Mutating a nanobody against ribosomal protein uL24

The target was large ribosomal subunit protein uL24: MAETAEHKFKLKKDDTVEIIAGKDKGKRGRILKILRDKDRVVVEGANIVKKAKKRKNQQDRGGIVEIEAALHISNVALVCKKCGPTRIGYKISGETKTRVCRKCGEAL

The starting nanobody, numbered sequentially along its chain, was: QVQLVESGGGLVQAGGSLRLSCAASGFTFPIDEDHWYRQAPGKEREWVAAISSRGGRTHYADSVKGRFTISRDNAKNTVYLQMNSLKPEDTAVYYCNVLIFGDDEGVIRYWGQGTQVTVSA

Nothing was measured in a laboratory, and every structure and outcome here was a computed prediction.

Round 1 changed the binder's CDR3 loop: G to P at position 102, E to Y at 105 and V to F at 107. Binding was expected to fall sharply relative to the parent, the best design so far. E105 had formed salt bridges with target K38 and R40, while V107 had rested against target K33 and V42. The variant could not be placed reliably, but lost charge and added bulk were plausible causes.

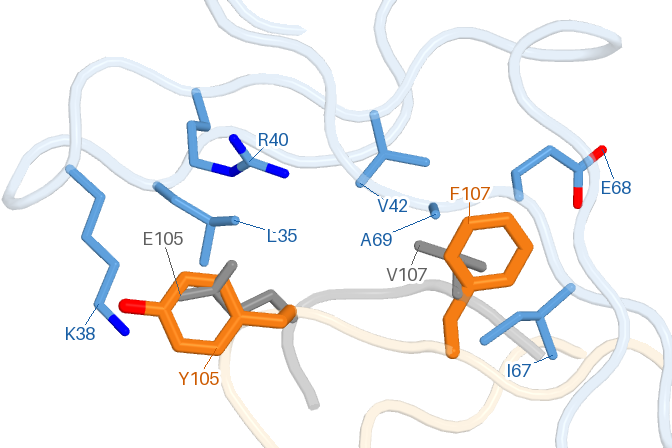
Mutations E to Y at 105 and V to F at 107, overlaid on the parent's pose near target K38, R40 and V42, with old side chains gray, new ones orange and target residues blue. The close-ups each come from a single predicted structure, whose polar contacts are dashed; the text follows the consensus of the predictions, so the two can differ.

In round 2, R to Y at position 109 gave a weaker predicted binder than the parent. The arginine had paired with two target acids, E44 and E68. No dependable structure emerged, but a neutral tyrosine could not have supplied those salt bridges.

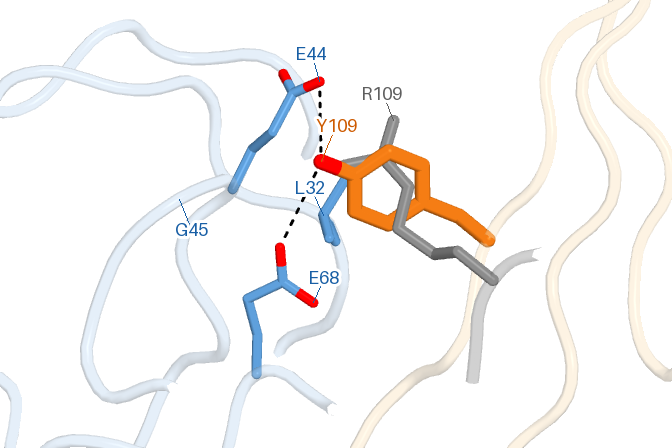
R to Y at 109, beside target L32, E44 and E68.

Round 3 combined G to Y at position 102 with V to K at 107, and was modelled to bind far worse. V107 had lain against target V42 and K33, its backbone hydrogen-bonded to that of target E68. A long, charged lysine probably suited that spot poorly, although the binding mode was unresolved and the tyrosine may have contributed.

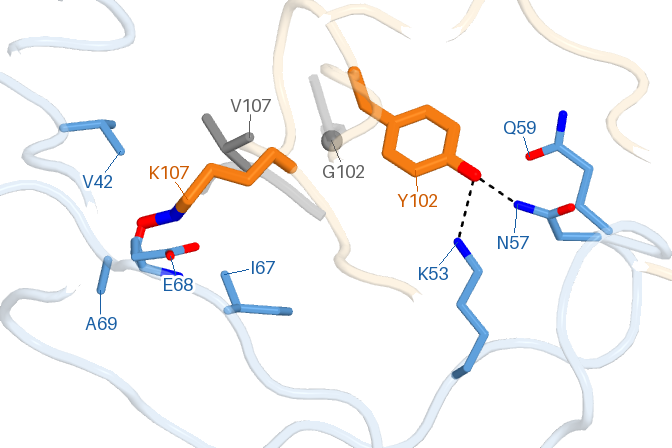
V to K at 107 and G to Y at 102, with target V42, K53 and E68.

Round 4 built D to E at position 104 into the parent, and the variant was the weaker binder in the prediction. D104 had held no stable contact with the target, and the variant's placement was uncertain, so contacts did not explain the loss.

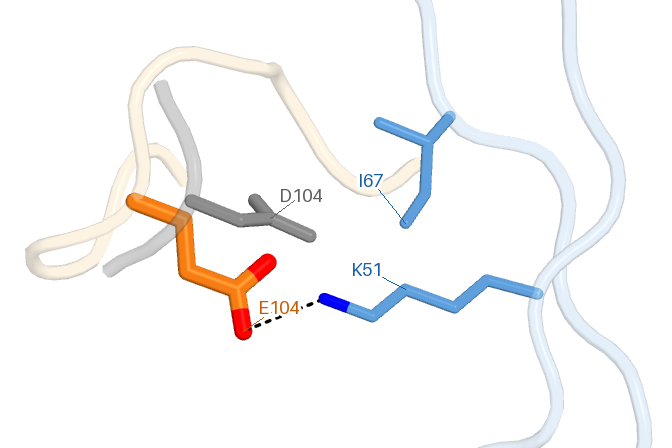
D to E at 104, with target K51 and I67.

Round 5 introduced E to K at position 33, D to N at 104 and Y to V at 110, and binding was expected to decrease. In CDR1, E33 had made a salt bridge with target K13, whereas binder Y110 had only grazed target K53. Reversing the charge at 33 may have created repulsion, though there was no trustworthy structure to check.

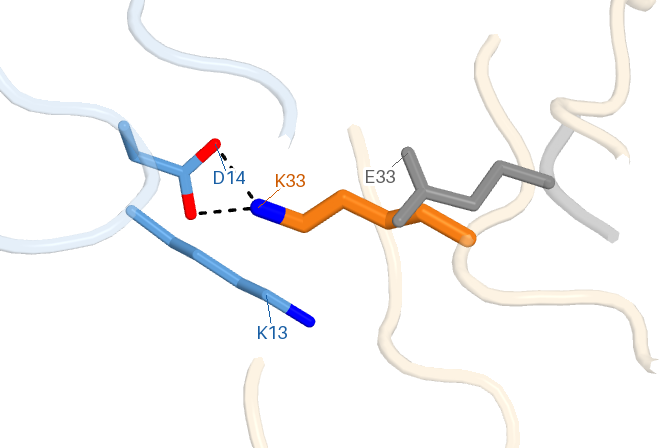
E to K at 33, near target K13 and D14.

In round 6, T to V at position 28, F to V at 29 and L to I at 99 gave a predicted binder roughly equivalent to the parent. Isoleucine kept the leucine's contact with target L32, suggesting some tolerance for a similar hydrophobic shape. V28 newly touched target Q59, V29 stayed out of contact, and binder Y37 gained a hydrogen bond to target R30. These additions brought no net benefit, and the starting design remained the parent.

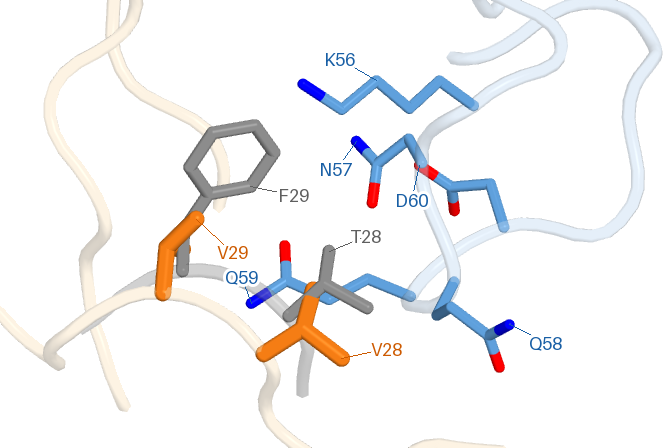
T to V at 28 and F to V at 29, near target K56 through D60.

Round 7 tried G to K at position 102, D to S at 104 and I to F at 108, which together were computed to bind worse. Of the replaced residues, only I108 had made substantial contact, against target I67. An aromatic ring may have fitted less well there, but with three mutations and no settled pose, the cause stayed open.

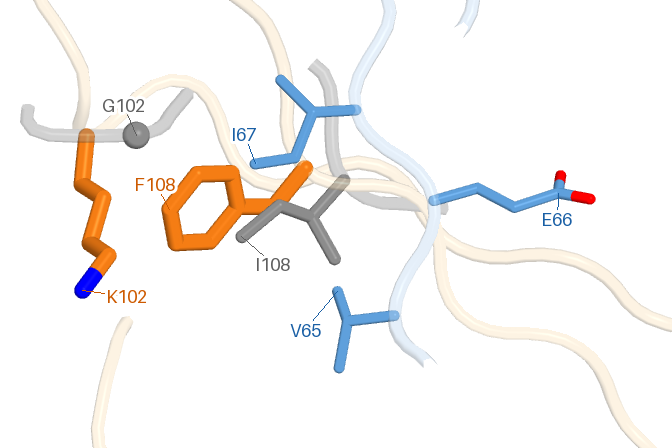
I to F at 108 and G to K at 102, with target V65, E66 and I67.

Round 8 made S to V at position 53 and G to K at 102, yielding a stronger predicted binder that became the parent. Position 53, in CDR2, made no lasting contact before or after. Where G102 had brushed target K33, K102 formed a backbone hydrogen bond to it. Binder R109 also gained a salt bridge with target E66, and binder W111 settled against target I64. The loop may have seated better, though neither mutation was tested alone.

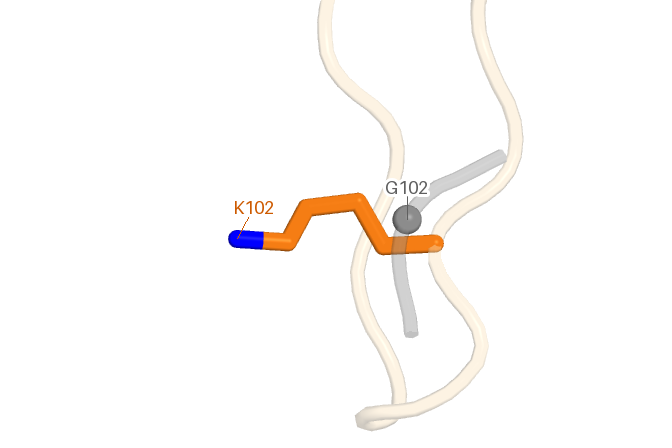
G to K at 102, with the old binder overlaid on the new pose and no target residue close enough to draw.

Round 9 brought L to F at position 99, G to P at 106 and I to Y at 108, and binding was expected to drop below the new parent's. L99 and I108 had leaned on target L32 and I67, respectively, and G106 had lightly touched target K33, E68 and A69. Larger rings or a rigid proline could have disturbed this fit, but the new arrangement was unclear.

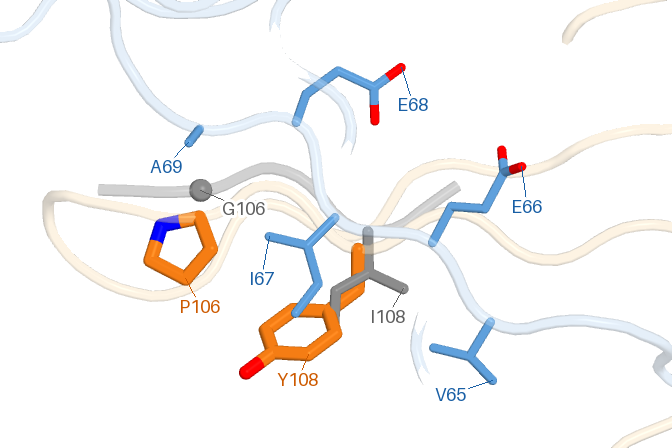
G to P at 106 and I to Y at 108, along target V65 through A69.

In round 10, I to L at position 108 produced a weaker predicted binder. Leucine matched isoleucine in size and hydrophobicity but branched differently, which may have mattered against target I67 in this parent's loop. The modelled complex was too uncertain to confirm that.

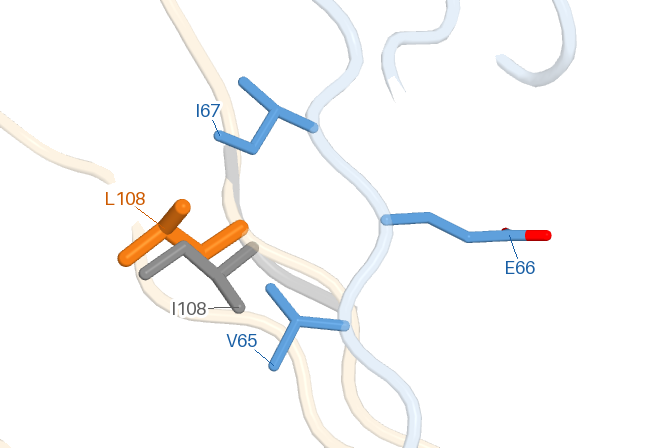
I to L at 108, beside target V65, E66 and I67.

Round 11 paired F to Y at position 101 with I to L at 108, and was predicted to bind far worse. The loss exceeded that from the leucine alone, pointing to an extra cost from tyrosine. F101 had lain against target K33, where an added hydroxyl was perhaps hard to accommodate, although no reliable pose showed this.

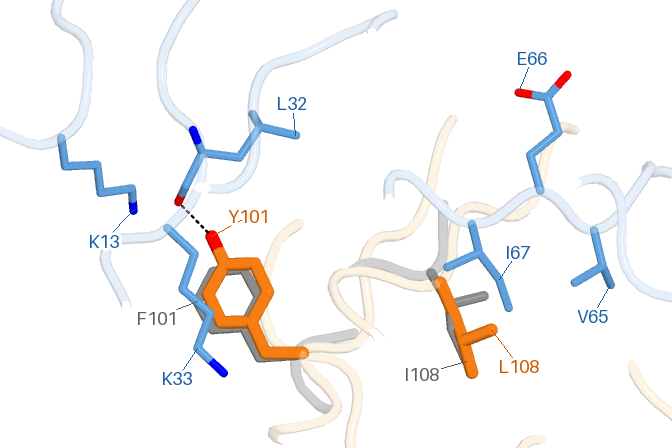
F to Y at 101 and I to L at 108, with target L32, K33 and I67.

Round 12 put R to K at position 109 into the parent, and the variant was computed to be the weaker binder. R109 had bridged target E44, E66 and E68 while touching target L32. The lysine's contacts could not be established. Since both tyrosine and lysine fell short, the site probably favored arginine's broad, hydrogen-bonding guanidinium group as well as its charge.

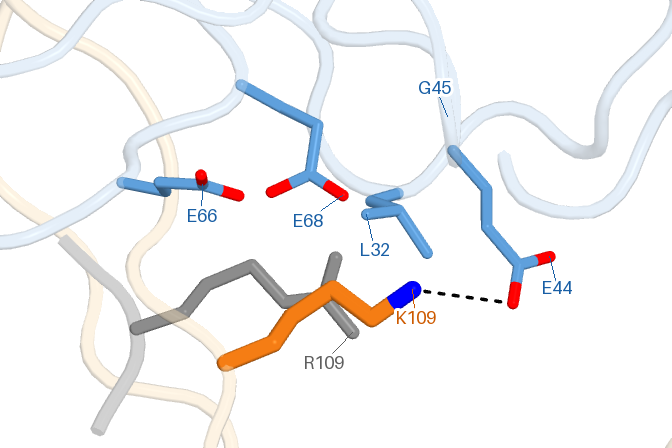
R to K at 109, among target L32, E44, E66 and E68.

With D to M at position 34 in round 13, binding was expected to decrease. This CDR1 aspartate had no consistent partner on the target, and the variant had no clear placement, leaving the result unexplained.

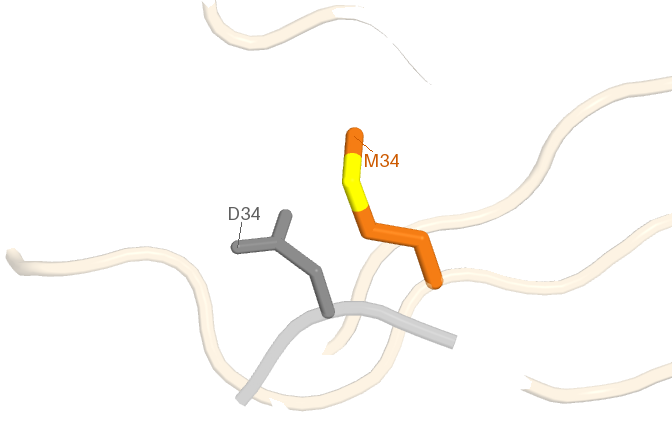
D to M at 34, with no target residue near enough to show.

In round 14, E to D at position 105 gave a stronger predicted binder and was carried forward. The shorter acid kept the salt bridges to target K38 and R40 and the contact with target L35. A backbone hydrogen bond to target A70 dropped out, while binder K102 gained contact with target I67. Holding the same charge on a shorter side chain may have let the loop sit more comfortably.

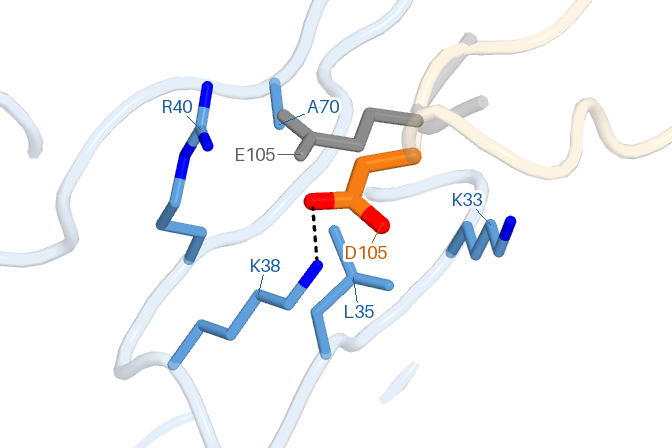
E to D at 105, near target L35, K38, R40 and A70.

Round 15 combined D to L at position 105, V to R at 107 and Y to I at 110, and was modelled to bind far worse. It removed the acid facing target K38 and R40, put a large cation where valine had met target K33 and V42, and replaced the ring resting on target V65. Any of these could have hurt, and no convincing complex emerged.

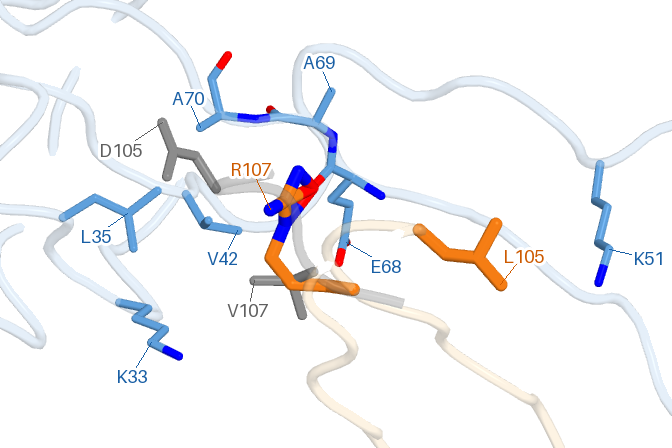
V to R at 107 and D to L at 105, with target K33, L35, V42 and E68.

Round 16 made D to V at position 103, D to E at 104 and I to L at 108. This variant was the stronger predicted binder and became the parent. Neither aspartate had engaged the target steadily, but V103 formed a backbone hydrogen bond to target K33 and E104 skimmed target K38. L108 retained the contact with target I67. Binder E33 and R45 gained salt bridges to target R30 and E66, respectively, although E33 also approached the like-charged target D14, and binder Y37, W47 and K102 lost some packing. The mutations at 104 and 108 had each been unfavorable alone in earlier parents, so their effects apparently depended on the surrounding loop.

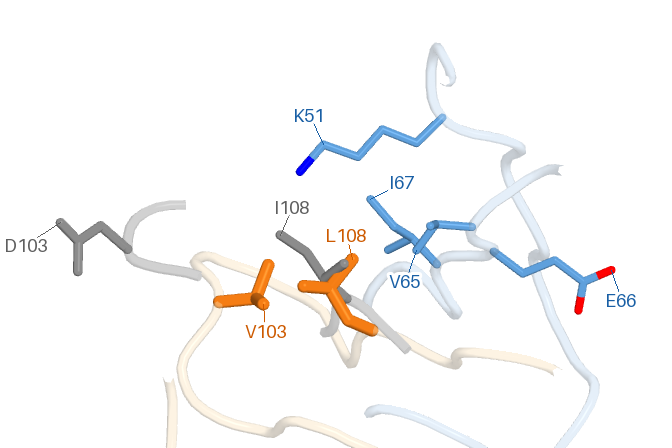
I to L at 108 and D to V at 103, with target K51, V65 and I67.

With V to F at position 107 in round 17, binding was expected to fall steeply. Valine had nestled among target L32, K33 and V42 while pairing its backbone with target E68. The variant could not be positioned with confidence, but this single mutation suggested a space too tight for a ring, consistent with the large losses in every variant that enlarged this residue.

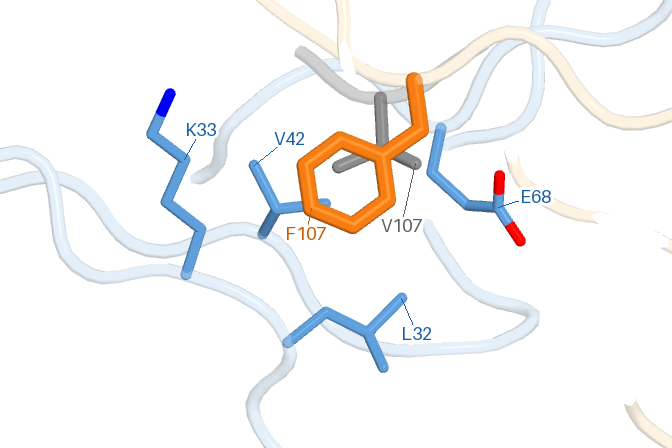
V to F at 107, among target L32, K33, V42 and E68.

In round 18, F to E at position 29 gave a weaker predicted binder, and the parent was kept. Neither residue made a persistent contact with the target, so the interface offered no explanation.

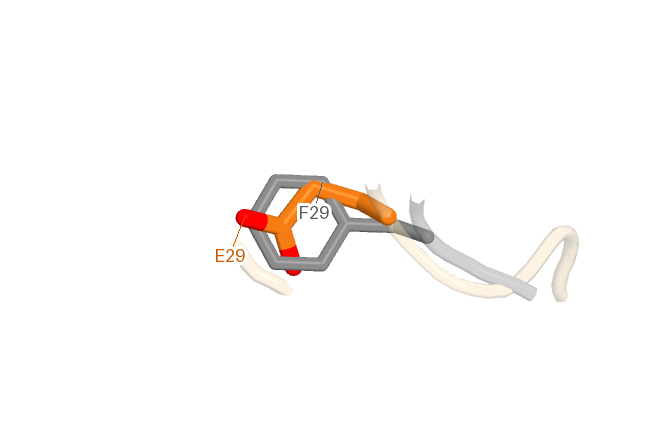
F to E at 29, with no target residue within drawing range.

Round 19 joined F to E at position 29, D to M at 34 and R to K at 57, which were predicted to bind better and were kept. Positions 29 and 34 remained without stable target contacts. In CDR2, K57 preserved the salt bridge to target D14 without the arginine's close approach to target K13. Reduced repulsion was a plausible reason, particularly as the other two mutations had each lost on their own, but the lysine was never tested separately.

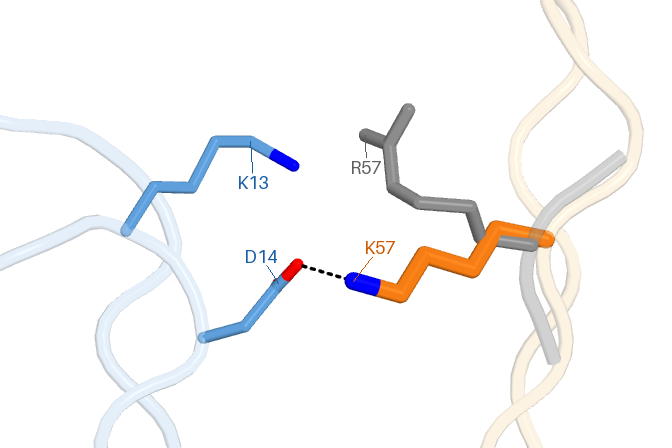
R to K at 57, beside target K13 and D14.

That variant was the best overall, with a confidently modelled interface and far better predicted binding than the start: QVQLVESGGGLVQAGGSLRLSCAASGFTEPIDEMHWYRQAPGKEREWVAAISVRGGKTHYADSVKGRFTISRDNAKNTVYLQMNSLKPEDTAVYYCNVLIFKVEDGVLRYWGQGTQVTVSA

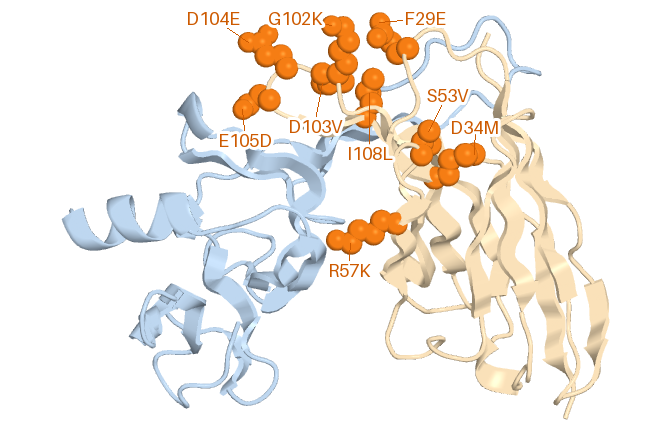
The whole final complex, with the target pale blue, the binder pale orange and side chains that differ from the start as orange spheres.

Against this target, the predictions favored a CDR3 running along the target strand from I64 to A69, secured by backbone hydrogen bonds from binder V107, R109 and the adjoining framework residue W111. The clearest side-chain preferences were a compact valine at 107 against target L32, K33 and V42, an arginine at 109 for target E44 and E68, and an acid at 105, preferably aspartate, facing target R40.

Around that core, the favored design placed hydrophobic L99 and F101 on target L32, an aliphatic residue at 108 on target I67, and Y110 on target V65, while the loop made backbone hydrogen bonds to target K33. Complementary charges extended the interface: binder E33 with target K13 and R30, binder R45 with target E66, and binder K57 with target D14. Binder H35 and Y37 added hydrogen bonds to target E44.

The predictions argued against enlarging 107 or replacing the arginine at 109. Less directly, since these mutations came in combinations, they disfavored losing the acids at 33 and 105, aromatics at 108, tyrosine at 101 and prolines at 102 or 106. Several mutations that lost alone appeared in the best design, so a predicted loss in one parent did not rule a mutation out in another combination.